The target is UPF0102 protein TW312 from Tropheryma whipplei: MTHDVSKYALGRIAEDKACNYLSVNGYIVLDRNWYCRFGELDIIARKNGVIVAVEVKGGKRNADYPICNITVKKLSKLTFLLKAWLHENKLNEFCIDLRIDAVSVTFIPELQIRHFVGIL

The starting antibody Fv, numbered sequentially along each chain, is: VH: QVQLQQSGPRLVRPSQTLSLTCAISGDLVSSGGLWWSWIRQSPSRGLEWLGRTRVGRRITNDYAVSVKSRITVNPDTSRNQFTLQLNSVTPEDTALYYCARSSIAEPAFAIWGQGTLVTVSS VL: QSALTQPASVSGSPGQSITISCTGTSSEVGKGLVVSWYQQHPDKAPKVLLYENTKRASGVSSRFSGSKSGNTASLTISGLQAEDQADYHCSSIIDGRYTVFGGGTKLTVL

Predicted starting complex, target first:
């Protein structure tokens, strides 16, 4: 029970760190933790006319650095979800460039954030 | 033409709840991609954003930390309006109150209500 | 209490260019400062001039321009006119959720 709370707290902190990282790097954060019956998006942001869904991966140790493996199937799902988000918010997908990114966040021995732009 | 028309009492006693209404014409409070905000202005604090609401698959609210424990912003789709409730007011809540609209595509307040001067006084 | 700092006042003569600064602190607004600018005449609601640092709102004169360098955004008014005498406010969105305003700048046209 209590171990699940600790892992939940780490995930929340990782997402907050990713959000701050994106803002510092010139992204405008448009939405967070959006979901529908088909899935969820962690962070949606915009930079230079491109709307980006950002998948956040948190880990405890830098040495446990998780490889951000997004399969073709997962990428298709995230792309579908981003288009659903656009539709809900009355944004025209034919006029907007879309992208999927990943951000990994690890904490020990020190905070490390890695941003993977345009994952395929 | 989108217009925001404010209404509500102009005098509120300390410890009471300040309630204001912003009626929307020319648009829907439930329109996708829009945020509906309350902003106040006083000589001592200038412009101060209080909070906002968005109607989507669910209602999303964000509130300023300074008022988060006392504020509620509610959309009302049946009346096409949104309201401000600010509990436990003090004279420091005396201000000119505005409602305003912004959007995800253009994240600035392009449409404002006419303003309501609210005095909190014994 | 403002995470954005503006000068309290600026002044200029007709025909001159004037610049108003808006500076974010590192503790609340990072290097990715994104600012909107508003003009407010007495007894009127603010009117948006610029958003996303440099983009002019519909119907806004090209005499109003914006720029950003580091943690400082700037509004420049060229060809200053008497009707430009007003209060000017900057704003930014923190964490994609919370709007903060600067303290405002009173522009006097001499």
């Amino acid at each position: 029970m209590t171990h699940d709370v600790s892992k939940y707290a780490l995930g929340r902190i990782a997402e907050d760190k990713a959000c701050n990282y994106l803002s510092v790097n010139g992204y405008i954060v448009l939405d967070r933790n959006w979901y529908c019956r088909f899935g969820e998006l962690d962070i949606i942001a915009r930079k230079n006319g491109v709307i980006v869904a950002v998948e956040v991966k948190g880990g405890k140790r830098n040495a446990d650095y998780p490889i951000c493996n997004i399969t073709v199937k997962k990428l298709s799902k995230l792309t579908f979800l981003l288009k659903a988000w656009l539709h809900e918010n009355k944004l025209n997908e034919f006029c907007i460039d879309l992208r999927i990114d990943a951000v990994s966040v690890t904490f020990i021995p020190e905070l490390q954030i890695r941003h993977f732009v345009g994952i395929l | 033409q989108v217009q925001l028309q404010q209404s509500g009492p102009r005098l509120v006693r300390p410890s009471q709840t300040l309630s204001l209404t912003c009626a929307i014409s020319g648009d829907l409070v439930s329109s996708g991609g829009l945020w509906w905000s309350w902003i106040r202005q006083s000589p001592s604090r200038g412009l101060e954003w209080l909070g906002r609401t968005r109607v989507g698959r669910r209602i999303t609210n964000d509130y300023a930390v300074s008022v988060k424990s006392r504020i509620t912003v509610n959309p009302d789709t049946s009346r096409n309006q949104f309201t401000l409730q600010l509990n436990s007011v003090t004279p420091e809540d005396t201000a000119l109150y505005y409602c305003a609209r912004s959007s995800i595509a253009e994240p600035a307040f392009a449409i404002w209500g006419q303003g309501t001067l609210v005095t909190v006084s014994s | 209490q403002s995470a954005l700092t503006q000068p309290a006042s600026v002044s200029g003569s007709p025909g001159q260019s004037i610049t108003i600064s808006c500076t974010g602190t590192s503790s609340e607004v990072g290097k990715g400062l994104v600012v909107s600018w508003y003009q407010q005449h007495p007894d009127k609601a603010p009117k948006v001039l610029l958003y996303e640092n440099t983009k002019r709102a519909s119907g806004v004169s090209s005499r109003f321009s914006g720029s950003k360098s580091g943690n400082t955004a700037s509004l420049t008014i060229s060809g200053l006119q008497a009707e430009d005498q007003a209060d000017y406010h900057c704003s930014s969105i923190i964490d994609g959720r919370y709007t903060v305003f600067g303290g405002g700048t009173k522009l006097t046209v001499l």

Every structure and every effect on binding described here is computed, not measured.

Q: The starting design is our first reference. Heavy Ala105 grazes target Arg46 and Leu91, and light Arg97 presses against the like-charged target Arg32. Assume we mutate heavy alanine 105 to tryptophan and light arginine 97 to phenylalanine. Is binding predicted to drop?

A: Yes, it is predicted to drop, so the reference stays. Heavy Trp105 reaches target Arg46, Gly49, Ile51 and Ile96, and light Phe97 covers target Val29, Asp31 and Arg32. But the antibody shifts, perhaps to fit the rings, and heavy Ile104 leaves target Trp85 and Asn89.

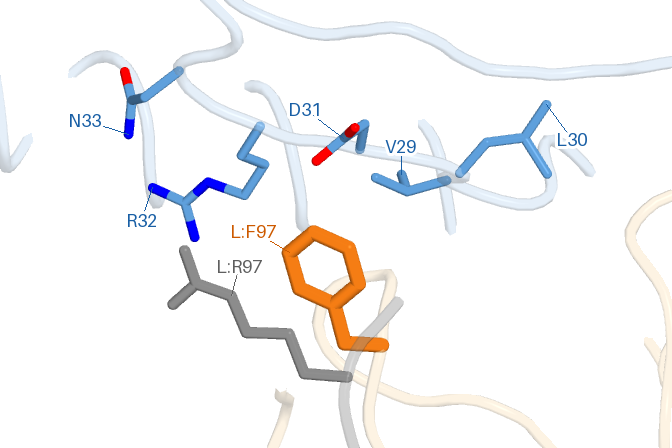
Light arginine 97 (gray) to phenylalanine (orange), with target Val29 through Asn33 in blue. These views use one predicted model apiece and draw its polar contacts as dashes; some don't hold up in repeat predictions, and the text doesn't count them.

Q: Light Lys31 and Gly32 both brush target Val24. What's the likely effect of light lysine 31 to glycine with light glycine 32 to tryptophan?

A: Likely no real change in predicted binding, and neither is kept. Light Trp32 lies against target Val24 and Gly26, but losses elsewhere, including heavy Ile104 on target Leu30, may cancel that.

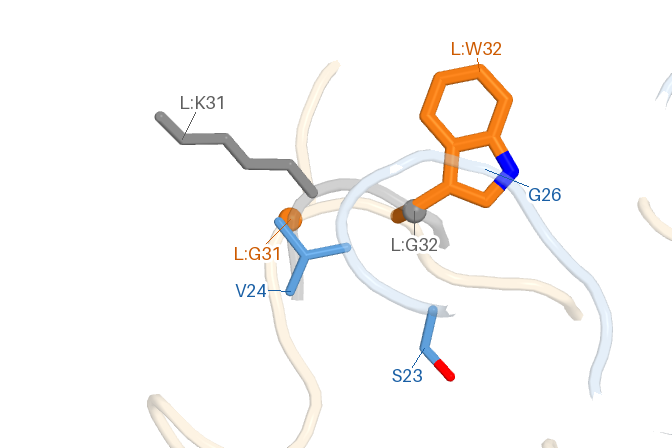
Light lysine 31 to glycine and glycine 32 to tryptophan, with target Ser23, Val24 and Gly26.

Q: Heavy Arg57 rests on target Cys36 and Glu88, while light Glu28 has no lasting contact. Claim: heavy arginine 57 to serine with light glutamate 28 to aspartate makes a better binder. Agree or disagree?

A: Agree, it is predicted to bind better and becomes the reference. Heavy Ser57 hydrogen-bonds to the target Tyr35 backbone and twice to target Glu88, while light Asp28 only skims target Asn20. The short hydroxyl side chain plausibly fits better, though neither mutation is tested alone.

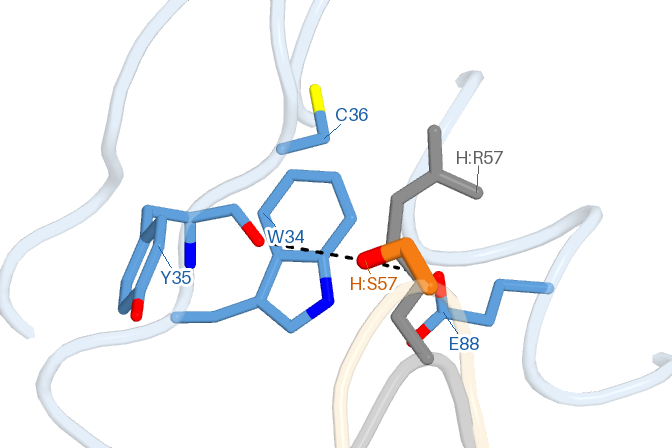
Heavy arginine 57 to serine, with target Tyr35, Cys36 and Glu88.

Q: Heavy Ser57 holds those hydrogen bonds, and heavy Arg54 forms a salt bridge with target Asp31. Assume we introduce heavy arginine 54 to histidine and heavy serine 57 to tryptophan. Is binding predicted to drop?

A: Yes, the predicted drop is steep, and the reference stands. This mutant cannot be placed reliably on the target, so there are no contacts to explain it.

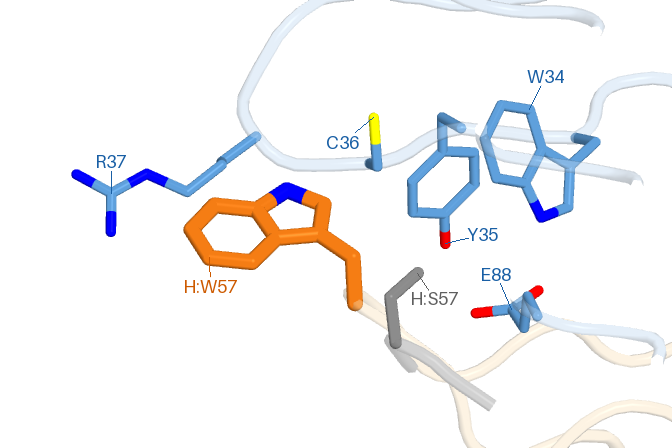
Heavy serine 57 to tryptophan, with target Trp34 through Arg37 and Glu88.

Q: Heavy Arg54 pairs with target Asp31, and light Lys31 now leans on target Val24. What's the likely effect of heavy arginine 54 to asparagine with light lysine 31 to arginine?

A: A large loss in predicted binding, so we keep neither. Heavy Asn54 finds no stable partner, and light Arg31 hardly reaches target Val24. A short, neutral amide presumably cannot replace the salt bridge.

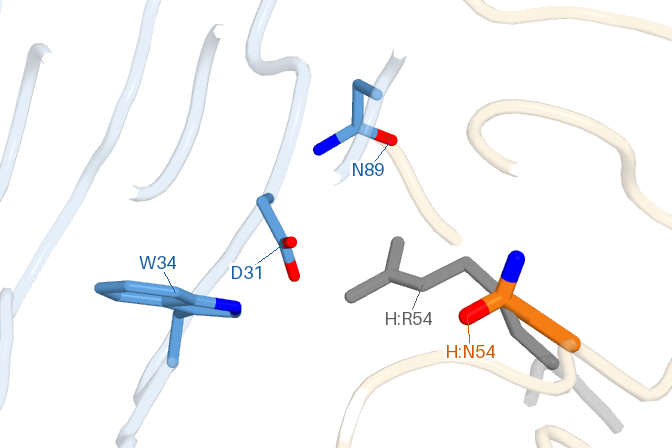
Heavy arginine 54 to asparagine, with target Asp31, Trp34 and Asn89.

Q: Heavy Arg54 bridges to target Asp31, and light Val34 sits on target Ile28. Claim: heavy arginine 54 to lysine with light valine 34 to threonine beats the reference. Agree or disagree?

A: Disagree; it is predicted to bind worse and is set aside. Both contacts survive, so the cause is unclear. Lysine may grip a carboxylate less well than arginine's forked tip, or polar threonine may suit isoleucine poorly.

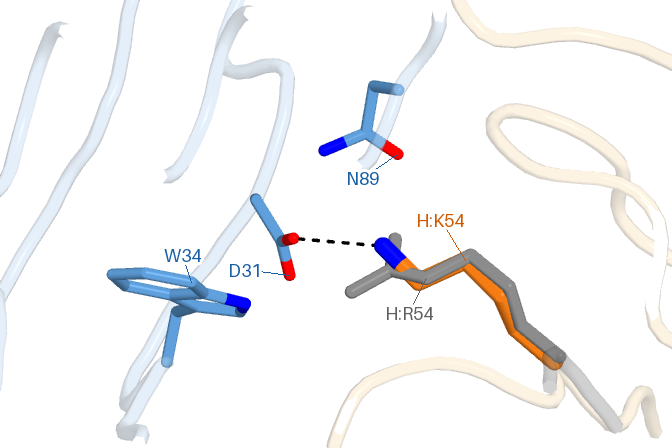
Heavy arginine 54 to lysine, with target Asp31, Trp34 and Asn89.

Q: Light Gly96 lightly touches target Cys19 and Val29. Assume we mutate light glycine 96 to valine and again, opposite target Asp31, heavy arginine 54 to lysine. Is binding predicted to drop?

A: Yes, predicted binding falls, and the reference holds. The salt bridge remains and light Val96 meets target Val29, Asp31 and Arg32, but heavy Gly33 and Ile104 lose target Asn89. Two weaker mutants now share the lysine, which casts suspicion on it.

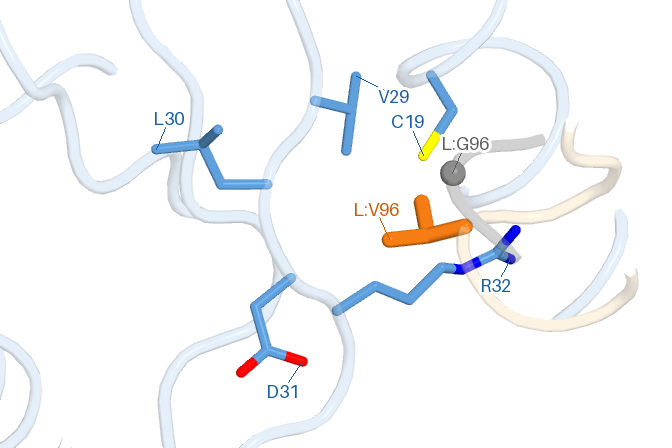
Light glycine 96 to valine, with target Cys19, Val29, Asp31 and Arg32.

Q: Heavy Ala105 scarcely reaches target Arg46 and Leu91, and light Asp95 hydrogen-bonds through its backbone to target Arg32. What's the likely effect of heavy alanine 105 to leucine with light aspartate 95 to leucine?

A: A predicted gain in binding, making this the reference. Heavy Leu105 nestles against target Leu91, and light Leu95 keeps the backbone bond while resting on target Asp16. Added packing probably helps, as may removing a negative charge near that aspartate.

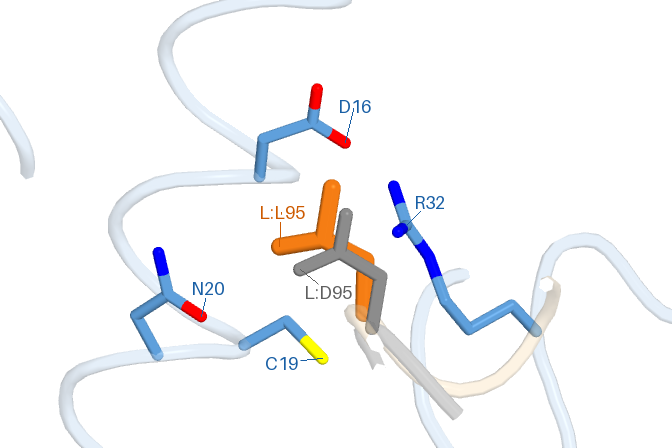
Light aspartate 95 to leucine, with target Asp16, Cys19, Asn20 and Arg32.

Q: Heavy Arg54 pairs with target Asp31, while light Arg97 touches target Arg32 and hydrogen-bonds to target Asn33. Claim: heavy arginine 54 to valine with light arginine 97 to tryptophan binds better. Agree or disagree?

A: Disagree; computed binding is weaker, and the reference stays. Heavy Val54 loses touch with the target, while light Trp97 lies on target Arg32. The antibody shifts and light Leu95 loses its contacts, so the losses seem to outweigh any relief of charge repulsion.

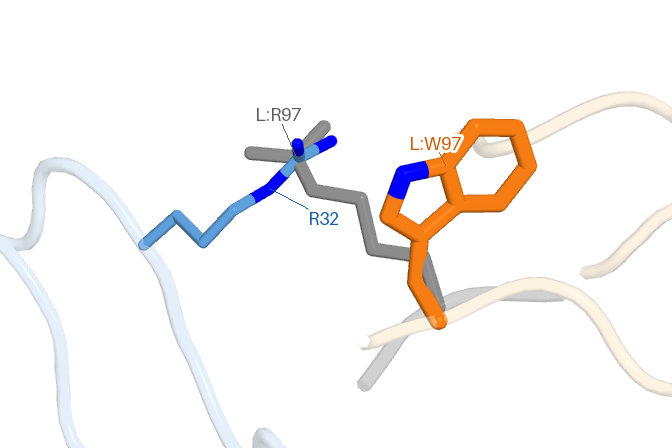
Light arginine 97 to tryptophan beside target Arg32, with the old binder overlaid on the new pose.

Q: Heavy Arg54 has its bridge to target Asp31, and light Gly96 skims target Cys19, Val29 and Arg32. Assume we introduce heavy arginine 54 to phenylalanine and light glycine 96 to tyrosine. Is binding predicted to drop?

A: Yes, it is predicted to drop sharply, so neither is kept. Light Tyr96 hydrogen-bonds to target Asp16, Ser23 and Arg32, but heavy Phe54 merely brushes target Asn89. The antibody moves, heavy Arg58 takes over the salt bridge, and light Leu95 is dislodged. The new contacts apparently cannot make up for the old arrangement.

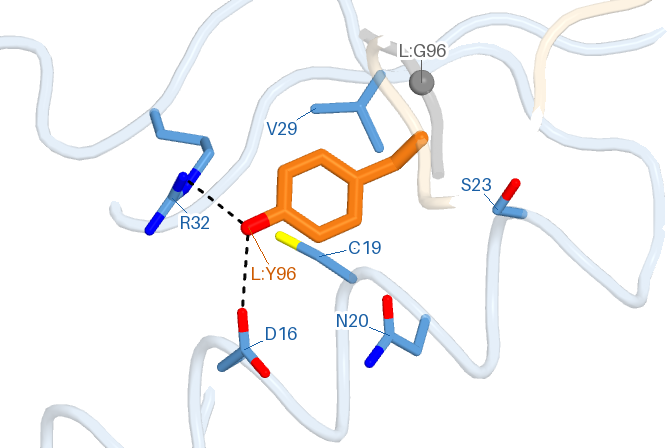
Light glycine 96 to tyrosine near target Asp16, Ser23 and Arg32, with the old binder overlaid on the new pose.

Q: Heavy Gly33 grazes target Glu88 and Asn89, and heavy Arg58 lies along target Tyr35. What's the likely effect of heavy glycine 33 to serine with heavy arginine 58 to methionine?

A: Likely no real change in modelled binding, so the reference remains. Heavy Ser33 settles against target Asn89, and heavy Met58 still covers target Tyr35, suggesting that this contact needs length more than charge.

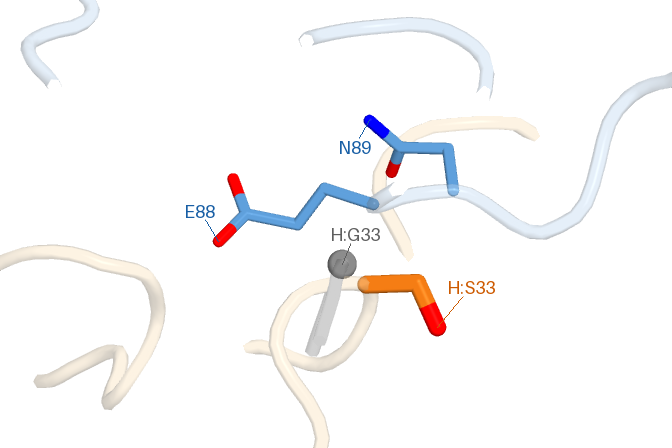
Heavy glycine 33 to serine, with target Glu88 and Asn89.

Q: Heavy Pro107 has no regular target partner, and light Val34 now only brushes target Ile28. Claim: heavy proline 107 to arginine with light valine 34 to isoleucine improves on the reference. Agree or disagree?

A: Agree, predicted binding improves, and this becomes the reference. Both new side chains press on target Ile28, and heavy Ile104 gains contact with target Asp31. Their longer reach probably buries that isoleucine better, though we cannot divide the credit.

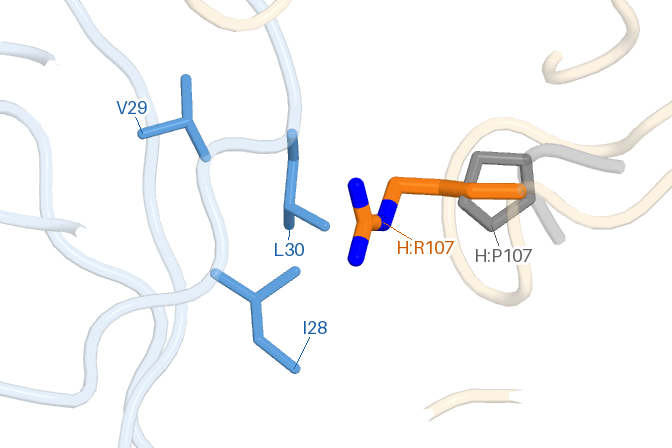
Heavy proline 107 to arginine, with target Ile28, Val29 and Leu30.

Q: Heavy Ser57 bonds to target Glu88 through backbone and side chain, and light Leu95 contacts target Asp16 and Arg32. Assume we mutate heavy serine 57 to methionine and light leucine 95 to tyrosine. Is binding predicted to drop?

A: Yes, a drop is predicted, and we keep the reference. Light Tyr95 preserves the leucine's contacts, but heavy Met57 retains only the backbone bond. The missing hydroxyl is a plausible cause.

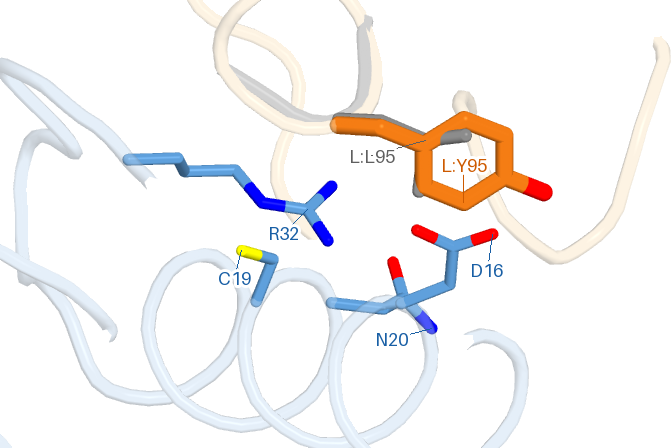
Light leucine 95 to tyrosine, with target Asp16, Cys19, Asn20 and Arg32.

Q: Heavy Arg107 rests on target Ile28, and light Leu95 on target Asp16. What's the likely effect of heavy arginine 107 to proline with light leucine 95 to aspartate?

A: A large predicted loss, so the reference stands. Restoring these starting residues removes both packing contacts, and heavy Ile104 slips off target Asp31 and Asn89. At least one of the two positions appears to matter considerably.

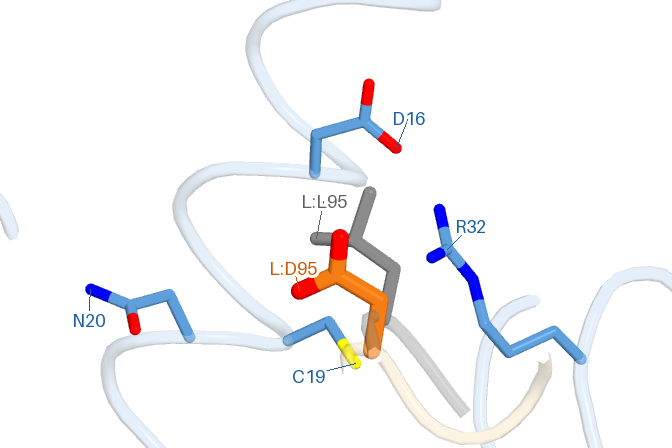
Light leucine 95 to aspartate, with target Asp16, Cys19, Asn20 and Arg32.

The best design, predicted to bind far better than the start, carries heavy Ser57, Leu105 and Arg107 with light Asp28, Ile34 and Leu95: VH: QVQLQQSGPRLVRPSQTLSLTCAISGDLVSSGGLWWSWIRQSPSRGLEWLGRTRVGSRITNDYAVSVKSRITVNPDTSRNQFTLQLNSVTPEDTALYYCARSSILERAFAIWGQGTLVTVSS VL: QSALTQPASVSGSPGQSITISCTGTSSDVGKGLIVSWYQQHPDKAPKVLLYENTKRASGVSSRFSGSKSGNTASLTISGLQAEDQADYHCSSIILGRYTVFGGGTKLTVL

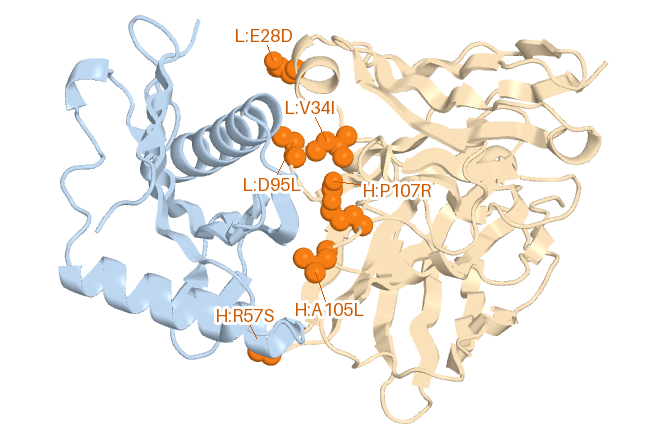
The final complex, with the target pale blue, the binder pale orange and side chains that differ from the start as orange spheres.

So what does this target want? The predictions favor arginine at heavy 54, facing target Asp31: every replacement fares worse, even lysine, although each comes with a second mutation. They also favor a small hydrogen-bonding residue at heavy 57 for target Glu88, and leucine over aspartate at light 95 beside target Asp16.

The target's hydrophobic residues are best met by long carbon chains, with heavy Ile104 and Leu105 over target Leu30, Trp85 and Leu91, and heavy Arg107 and light Ile34 on target Ile28. Light Glu52, never varied, adds a salt bridge to target Arg46. The predictions caution against bulk at heavy 57, and against large rings at heavy 105 or light 96 and 97, which appear in mutants that gain contacts but shift the antibody off those it already has.